# Nanobody replacements against bacterial benzoate–CoA ligase

The target is bacterial benzoate–CoA ligase: MTGDRAVRDADNYYWFQGRNDDIIISSGYTIGPFEVEDALTHHQAVKEVAVVASPDEIRGTVVKAFIVLKDGFTASNELVRELQTFTKDRTAPYKYPRRIEFVATLPKTDSGKIRRVELRNQEFERKNK

The starting nanobody, numbered sequentially along its chain: QVQLQESGGGLVQAGGSLRLSCAASGSISRIWLEGWYRQAPGKEREFVATINSGGTTNYADSVKGRFTISRDNAKNTVYLQMNSLKPEDTAVYYCAVIARLDTPGGYIYTYWGQGTQVTVSS

Co-folded model of the target and the binder:
Amino acid sequence: MTGDRAVRDADNYYWFQGRNDDIIISSGYTIGPFEVEDALTHHQAVKEVAVVASPDEIRGTVVKAFIVLKDGFTASNELVRELQTFTKDRTAPYKYPRRIEFVATLPKTDSGKIRRVELRNQEFERKNK
Amino acid sequence: QVQLQESGGGLVQAGGSLRLSCAASGSISRIWLEGWYRQAPGKEREFVATINSGGTTNYADSVKGRFTISRDNAKNTVYLQMNSLKPEDTAVYYCAVIARLDTPGGYIYTYWGQGTQVTVSS
Repeated sequence: MTGDRAVRDADNYYWFQGRNDDIIISSGYTIGPFEVEDALTHHQAVKEVAVVASPDEIRGTVVKAFIVLKDGFTASNELVRELQTFTKDRTAPYKYPRRIEFVATLPKTDSGKIRRVELRNQEFERKNK
Repeated sequence: QVQLQESGGGLVQAGGSLRLSCAASGSISRIWLEGWYRQAPGKEREFVATINSGGTTNYADSVKGRFTISRDNAKNTVYLQMNSLKPEDTAVYYCAVIARLDTPGGYIYTYWGQGTQVTVSS
């Protein structure tokens, strides 16, 4: 941890001068992906989740969740809305994932850490087409 | 790397105006979002205004009608025109940019400036 990057807030954000690749800006609000991920992991359908910024023509970026479902749950628009409502109730109305994509697996390092940066880059590349 | 330099801050009386500038330099291939945030002593950083690559703007309710964000793409500079300033607007103002570095396989990051002080006296 760099010295001038040690500033923390209630969401364990590091507010600092320079670069921060964990912060999501949506309609101007700053949103920590871990708070949204933590809320989503409490839902019975969620096996794994990764939350990233996704570019949006109106809001600049929005919160997007990539979700691996537990066995016995099926992807559907109804489940998307349920997960969105669930997140709003546990966090704040502006923090919910406006976009949800169900995936079979999440990209991980050899040590098992989710490669959130890869998901974010893929998302920006996909939306830039 | 990307460098953001805020300027235009200072001391102004209530009711006055200031124009902040944020110049982005470095090897940037693309910008998706630019914005202004502010932080008063002892408070959390708060949203002020954003502008996306398409020109769509958003404002915090506390500044709507008084502040205007704009962009000069040729200069990679974003501006915040602040009118009808109030003592409550006193803060360090930071710009933020979501951008990709101009390098092969470059990643997208959110970059923050070092801040410029705005002080509004009563």

Every structure and binding outcome here is computed, not measured.

## N52T and T56N

If I introduce N52T and T56N, does predicted binding go down? No, it goes up. In CDR2, T52 keeps the hydrogen bond to the backbone of target E57 and also bonds to its side chain. Where T56 only grazes the target, N56 hydrogen-bonds to E57 and rests against E57 and I58. These polar groups seem to suit the acidic loop, and both replacements enter the baseline.

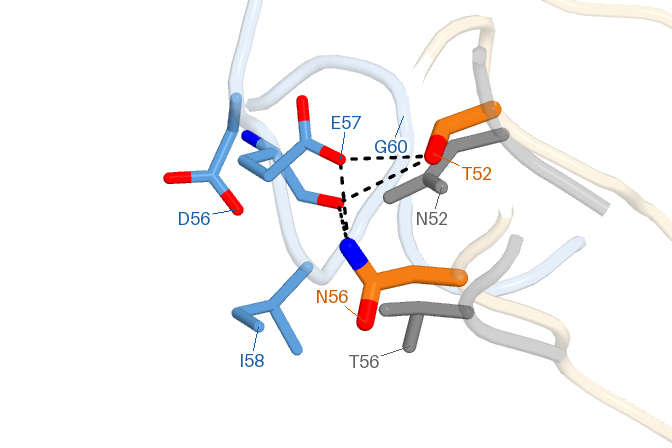
N52T and T56N beside target E57 and I58, with old side chains gray, new ones orange and target residues blue. Dashes in these pictures mark polar contacts in a single prediction; the text goes by what most predictions agree on, which may be fewer bonds.

## R30Q and T52I

Would swapping the baseline for the R30Q, T52I mutant improve our hit? No, it is predicted to be a lateral change, so the baseline stays. CDR1 position 30 loses its hydrogen bond to target N128, while I52 trades hydrogen bonds for packing against target E57, I58 and G60. Binder W32 gains contacts too, so gains may offset losses.

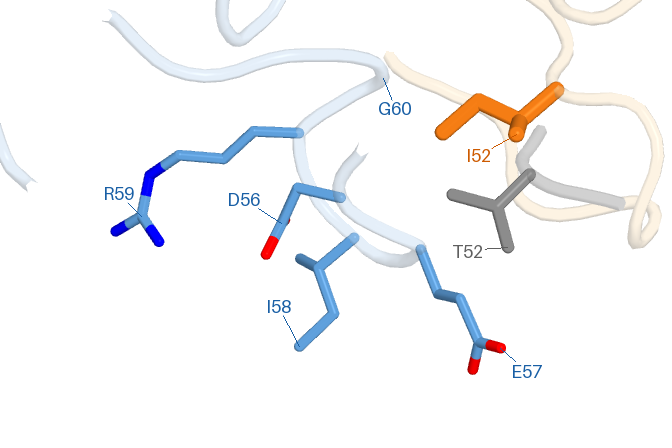
T52I beside target E57, I58 and G60.

## N58F and R100M

Does N58F with R100M help, hurt or do neither? It hurts predicted binding. In the baseline, N58 lies against target S27 and bonds to the backbone of target I58, while CDR3's R100 only brushes the target. Both replacements remove polar groups, but the mutant cannot be placed reliably, leaving the cause open.

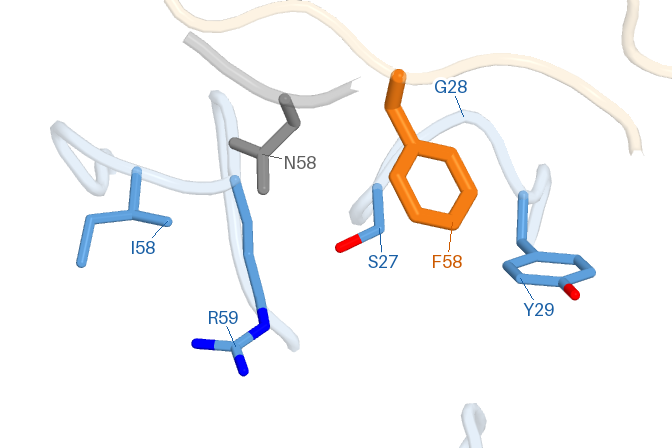
N58F beside target S27 and I58.

## T52R and Y109W

Should I prioritize T52R with Y109W when choosing binders to make? No, predicted binding falls sharply. Baseline T52 bonds to target E57, and CDR3's Y109 rests on target R19 and D21. Larger side chains might crowd either site, but there is no trustworthy pose to check.

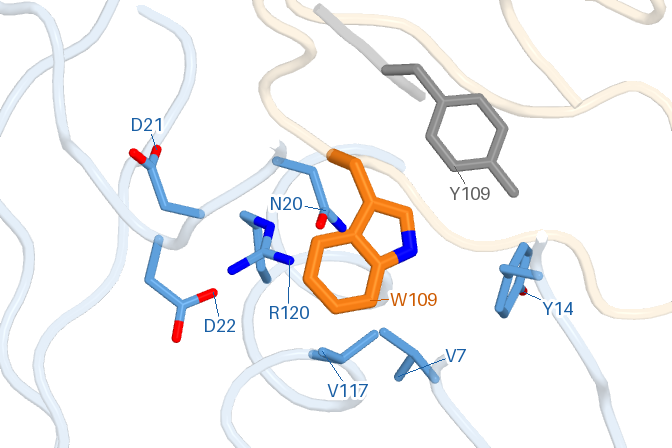
Y109W beside target N20, D21 and R120.

## W32F and Y109E

If I introduce W32F and Y109E, does predicted binding go down? Yes, steeply. In the baseline, CDR1's W32 leans on target F124. Phenylalanine offers less surface there, and glutamate at binder position 109 could repel target D21. Both ideas are tentative because the mutant's placement is uncertain.

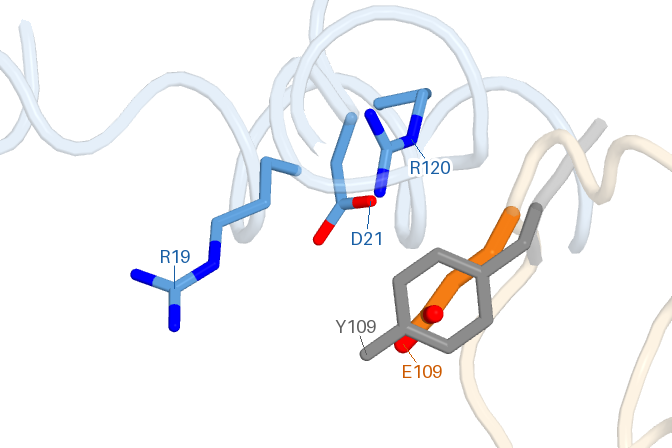
Y109E beside target R19, D21 and R120.

## G105K and I108A

Would the G105K, I108A mutant improve on the baseline? Yes, it is a predicted improvement, and both CDR3 replacements carry forward. G105 skims target N121, whereas K105 has no lasting contact. A108 gives up target N121 but keeps the backbone bond to R120 and the packing on F124, while binder W32 gains target P55. These contacts do not clearly explain the gain.

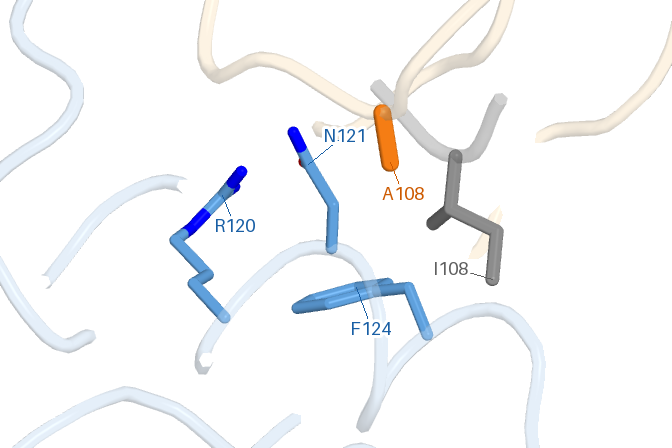
I108A beside target R120, N121 and F124.

## N58H and T110Y

How does N58H with T110Y rate: helpful, harmful or neutral? Very harmful, in the prediction. H58 retains the asparagine's contacts. In CDR3, the loosely engaged T110 becomes a tyrosine that meets target I23 and I25 and bonds to the I23 backbone. However, the binder shifts, perhaps to accommodate the bulky ring.

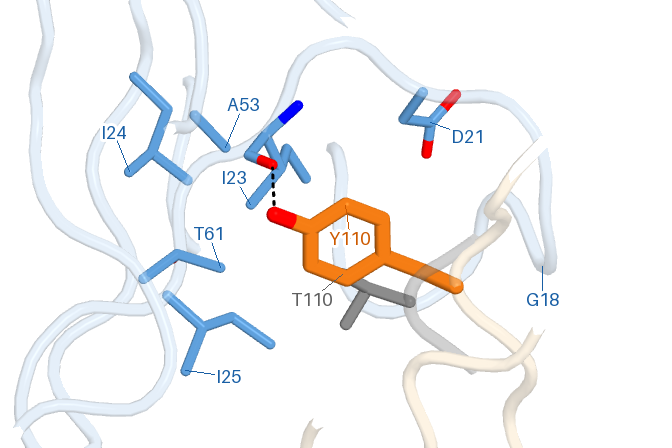
T110Y beside target I23 and I25.

## A108S

Should I prioritize A108S? Yes, predicted binding rises, and this becomes the baseline. Like alanine, serine touches target F124 and bonds to target R120 through its backbone. The gains lie elsewhere: binder W32 reaches target N128, and binder S53 bonds to target E57. The small polar side chain may subtly alter how the nanobody sits.

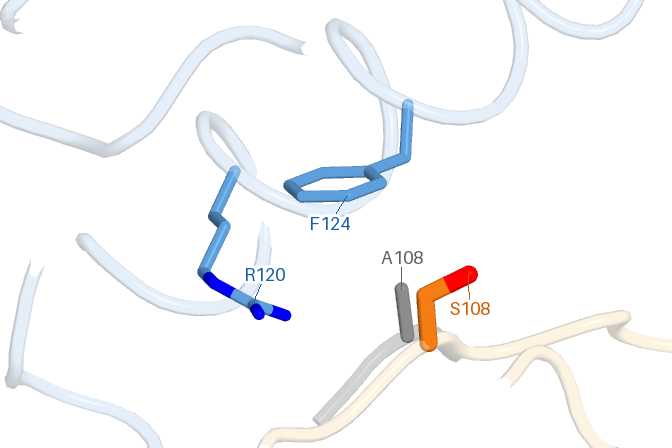
A108S beside target R120 and F124, with the old binder laid onto the new pose.

## N58S and S108A

If I introduce N58S and S108A, does predicted binding go down? Yes, it drops a long way. The shorter S58 loses the bond to target I58 and scarcely reaches target S27. A108 keeps target F124 but here loses its backbone bond to R120, and hydrogen bonds from binder T52 and S53 to the target E57 side chain vanish. Undoing A108S probably explains part of the fall.

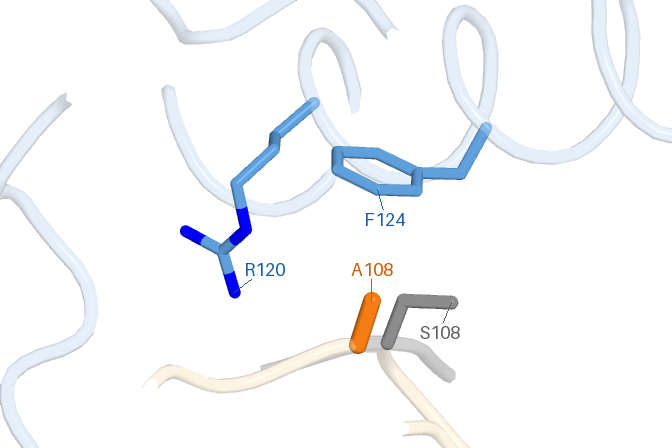
S108A beside target R120 and F124.

## T110L

Would swapping the baseline for the T110L mutant improve our hit? Yes, an improvement is predicted, and L110 joins the baseline. Where threonine makes only glancing contact, leucine nestles against target I23 and I25 and forms a backbone-to-backbone hydrogen bond with target N20. It plausibly fills this hydrophobic patch without the bulk of tyrosine.

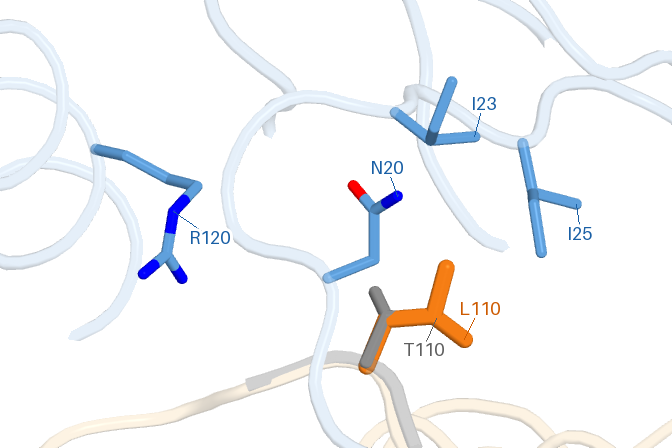
T110L beside target N20, I23 and I25.

## G54K and Y109Q

Is G54K with Y109Q helpful, harmful or neutral? Neutral, by prediction, so neither is kept. In CDR2, K54 lies against target E57, which glycine hardly reaches. Q109 keeps target D21 but loses R19. Backbone bonds to target G18 and N20 disappear while others form to target N121, possibly balancing out.

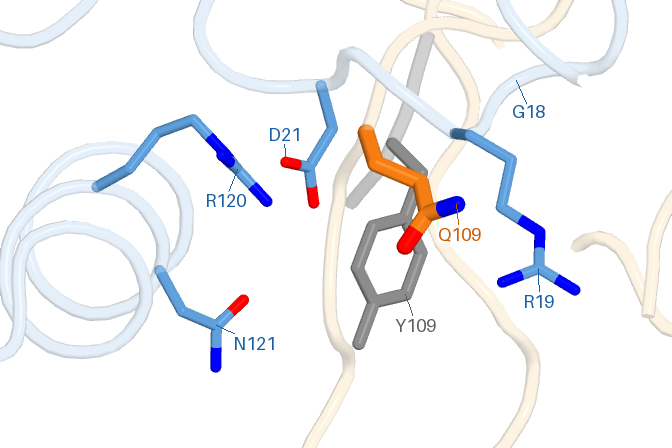
Y109Q beside target R19 and D21.

## W32F and L110P

Should I put W32F with L110P high on my list? No, expected binding falls heavily. F32 keeps the tryptophan's partners except target K127. Proline lacks a backbone NH, and P110 loses both the bond to target N20 and close packing with I23 and I25. Binder W112 also loses its bond to target G18, suggesting disruption along this stretch.

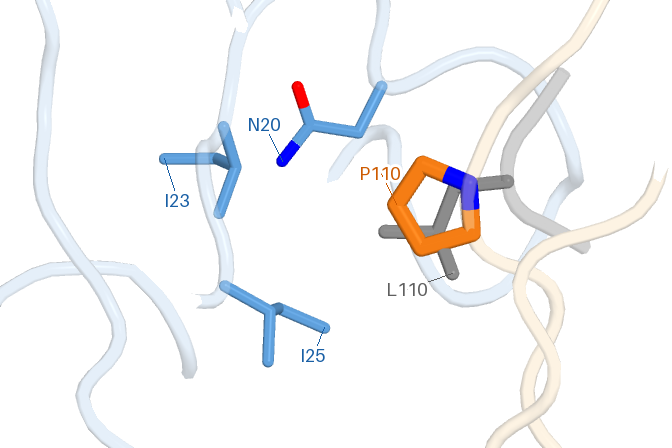
L110P beside target N20, I23 and I25.

## T52M and S108L

If I introduce T52M and S108L, does predicted binding go down? Yes, greatly. Baseline T52 bonds to the target E57 backbone, and S108 sits against target R120 and F124. Larger hydrophobic side chains may fit poorly, although no dependable pose shows how.

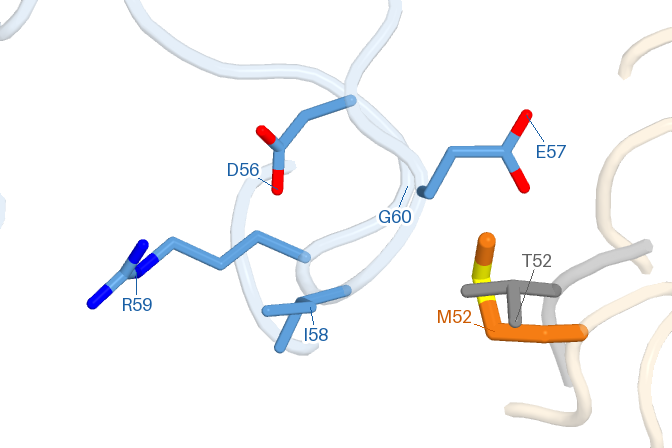
T52M beside target E57 and I58.

## R30E and R100Q

Would the R30E, R100Q mutant improve on the baseline? No, it is a large predicted setback. E30 loses the hydrogen bond to target N128. Q100 bonds to N128 but cannot retain the arginine's salt bridge with target E125. Losing positive charge beside this acidic residue is a plausible cost.

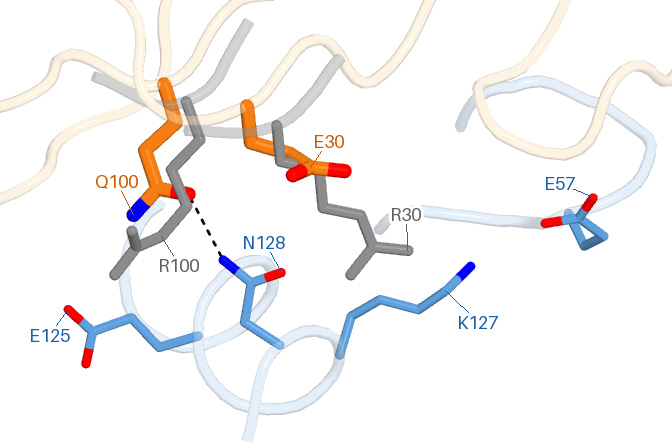
R100Q and R30E near target E125, K127 and N128.

## W32S and G106R

Does W32S with G106R help, hurt or change nothing? It hurts predicted binding badly. W32 spans target P55, F124, K127 and N128, whereas serine only touches F124 and bonds to N128. CDR3 position 106 remains marginal, grazing target N121 instead of E125. The lost aromatic surface is the likelier cause, though it is not tested alone.

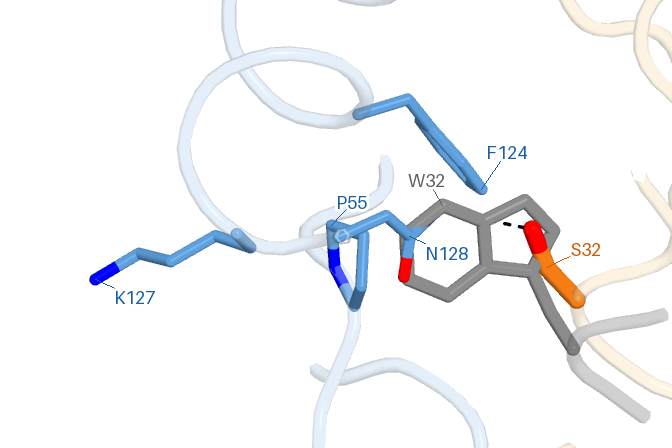
W32S beside target P55, F124, K127 and N128.

## R30H and G106K

Should I prioritize R30H with G106K? No, predicted binding falls. H30 loses the hydrogen bond to target N128, and K106, like glycine, hardly meets the target. The salt bridge between binder R100 and target E125 also disappears, which may contribute.

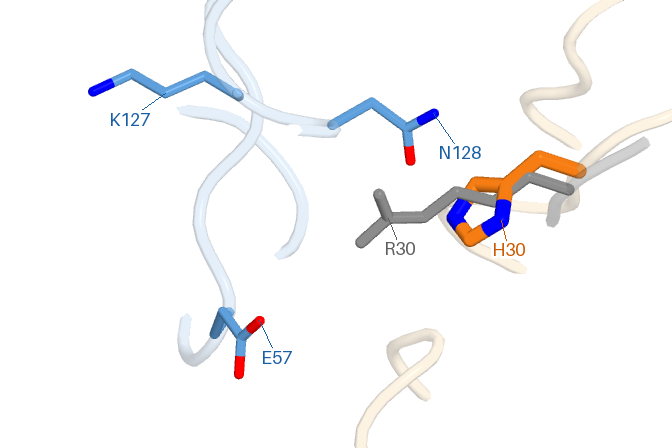
R30H beside target K127 and N128.

## What this target wants from a binder

The best design carries N52T, T56N, G105K, I108S and T110L, and is predicted to bind far better than the start, with a confidently modelled interface: QVQLQESGGGLVQAGGSLRLSCAASGSISRIWLEGWYRQAPGKEREFVATITSGGNTNYADSVKGRFTISRDNAKNTVYLQMNSLKPEDTAVYYCAVIARLDTPKGYSYLYWGQGTQVTVSS

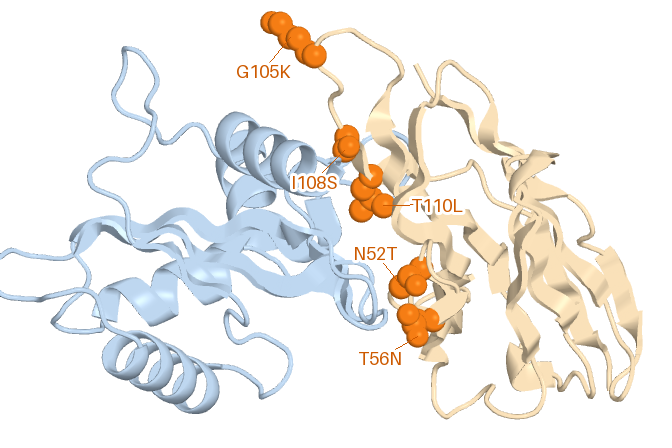
The final complex, with the target pale blue, the binder pale orange and side chains that differ from the start as orange spheres.

In CDR3, the predictions favor leucine at 110 against target I23 and I25, and a small serine at 108 beside target R120 and F124. Only these choices are supported by single replacements. Nearby, binder Y109 and Y111 cover target R19, the backbones of L110 and W112 pair with target N20 and G18, and R100 supplies a positive charge opposite target E125.

In CDR2, they favor compact polar residues, T52, N56 and N58, facing target E57, I58 and S27. In CDR1, they favor the broad ring of W32 between target P55 and the helix bearing F124. Binder R30 bonds to target N128, though one mutant loses that bond without net cost. Framework Y37, R45 and F47 also touch the target but remain untested.

The predictions argue against proline or tyrosine at binder position 110, long side chains at 52, leucine at 108, tryptophan or glutamate at 109, shrinking W32, and replacing N58 or R100. Each warning comes from paired replacements, so individual blame remains uncertain.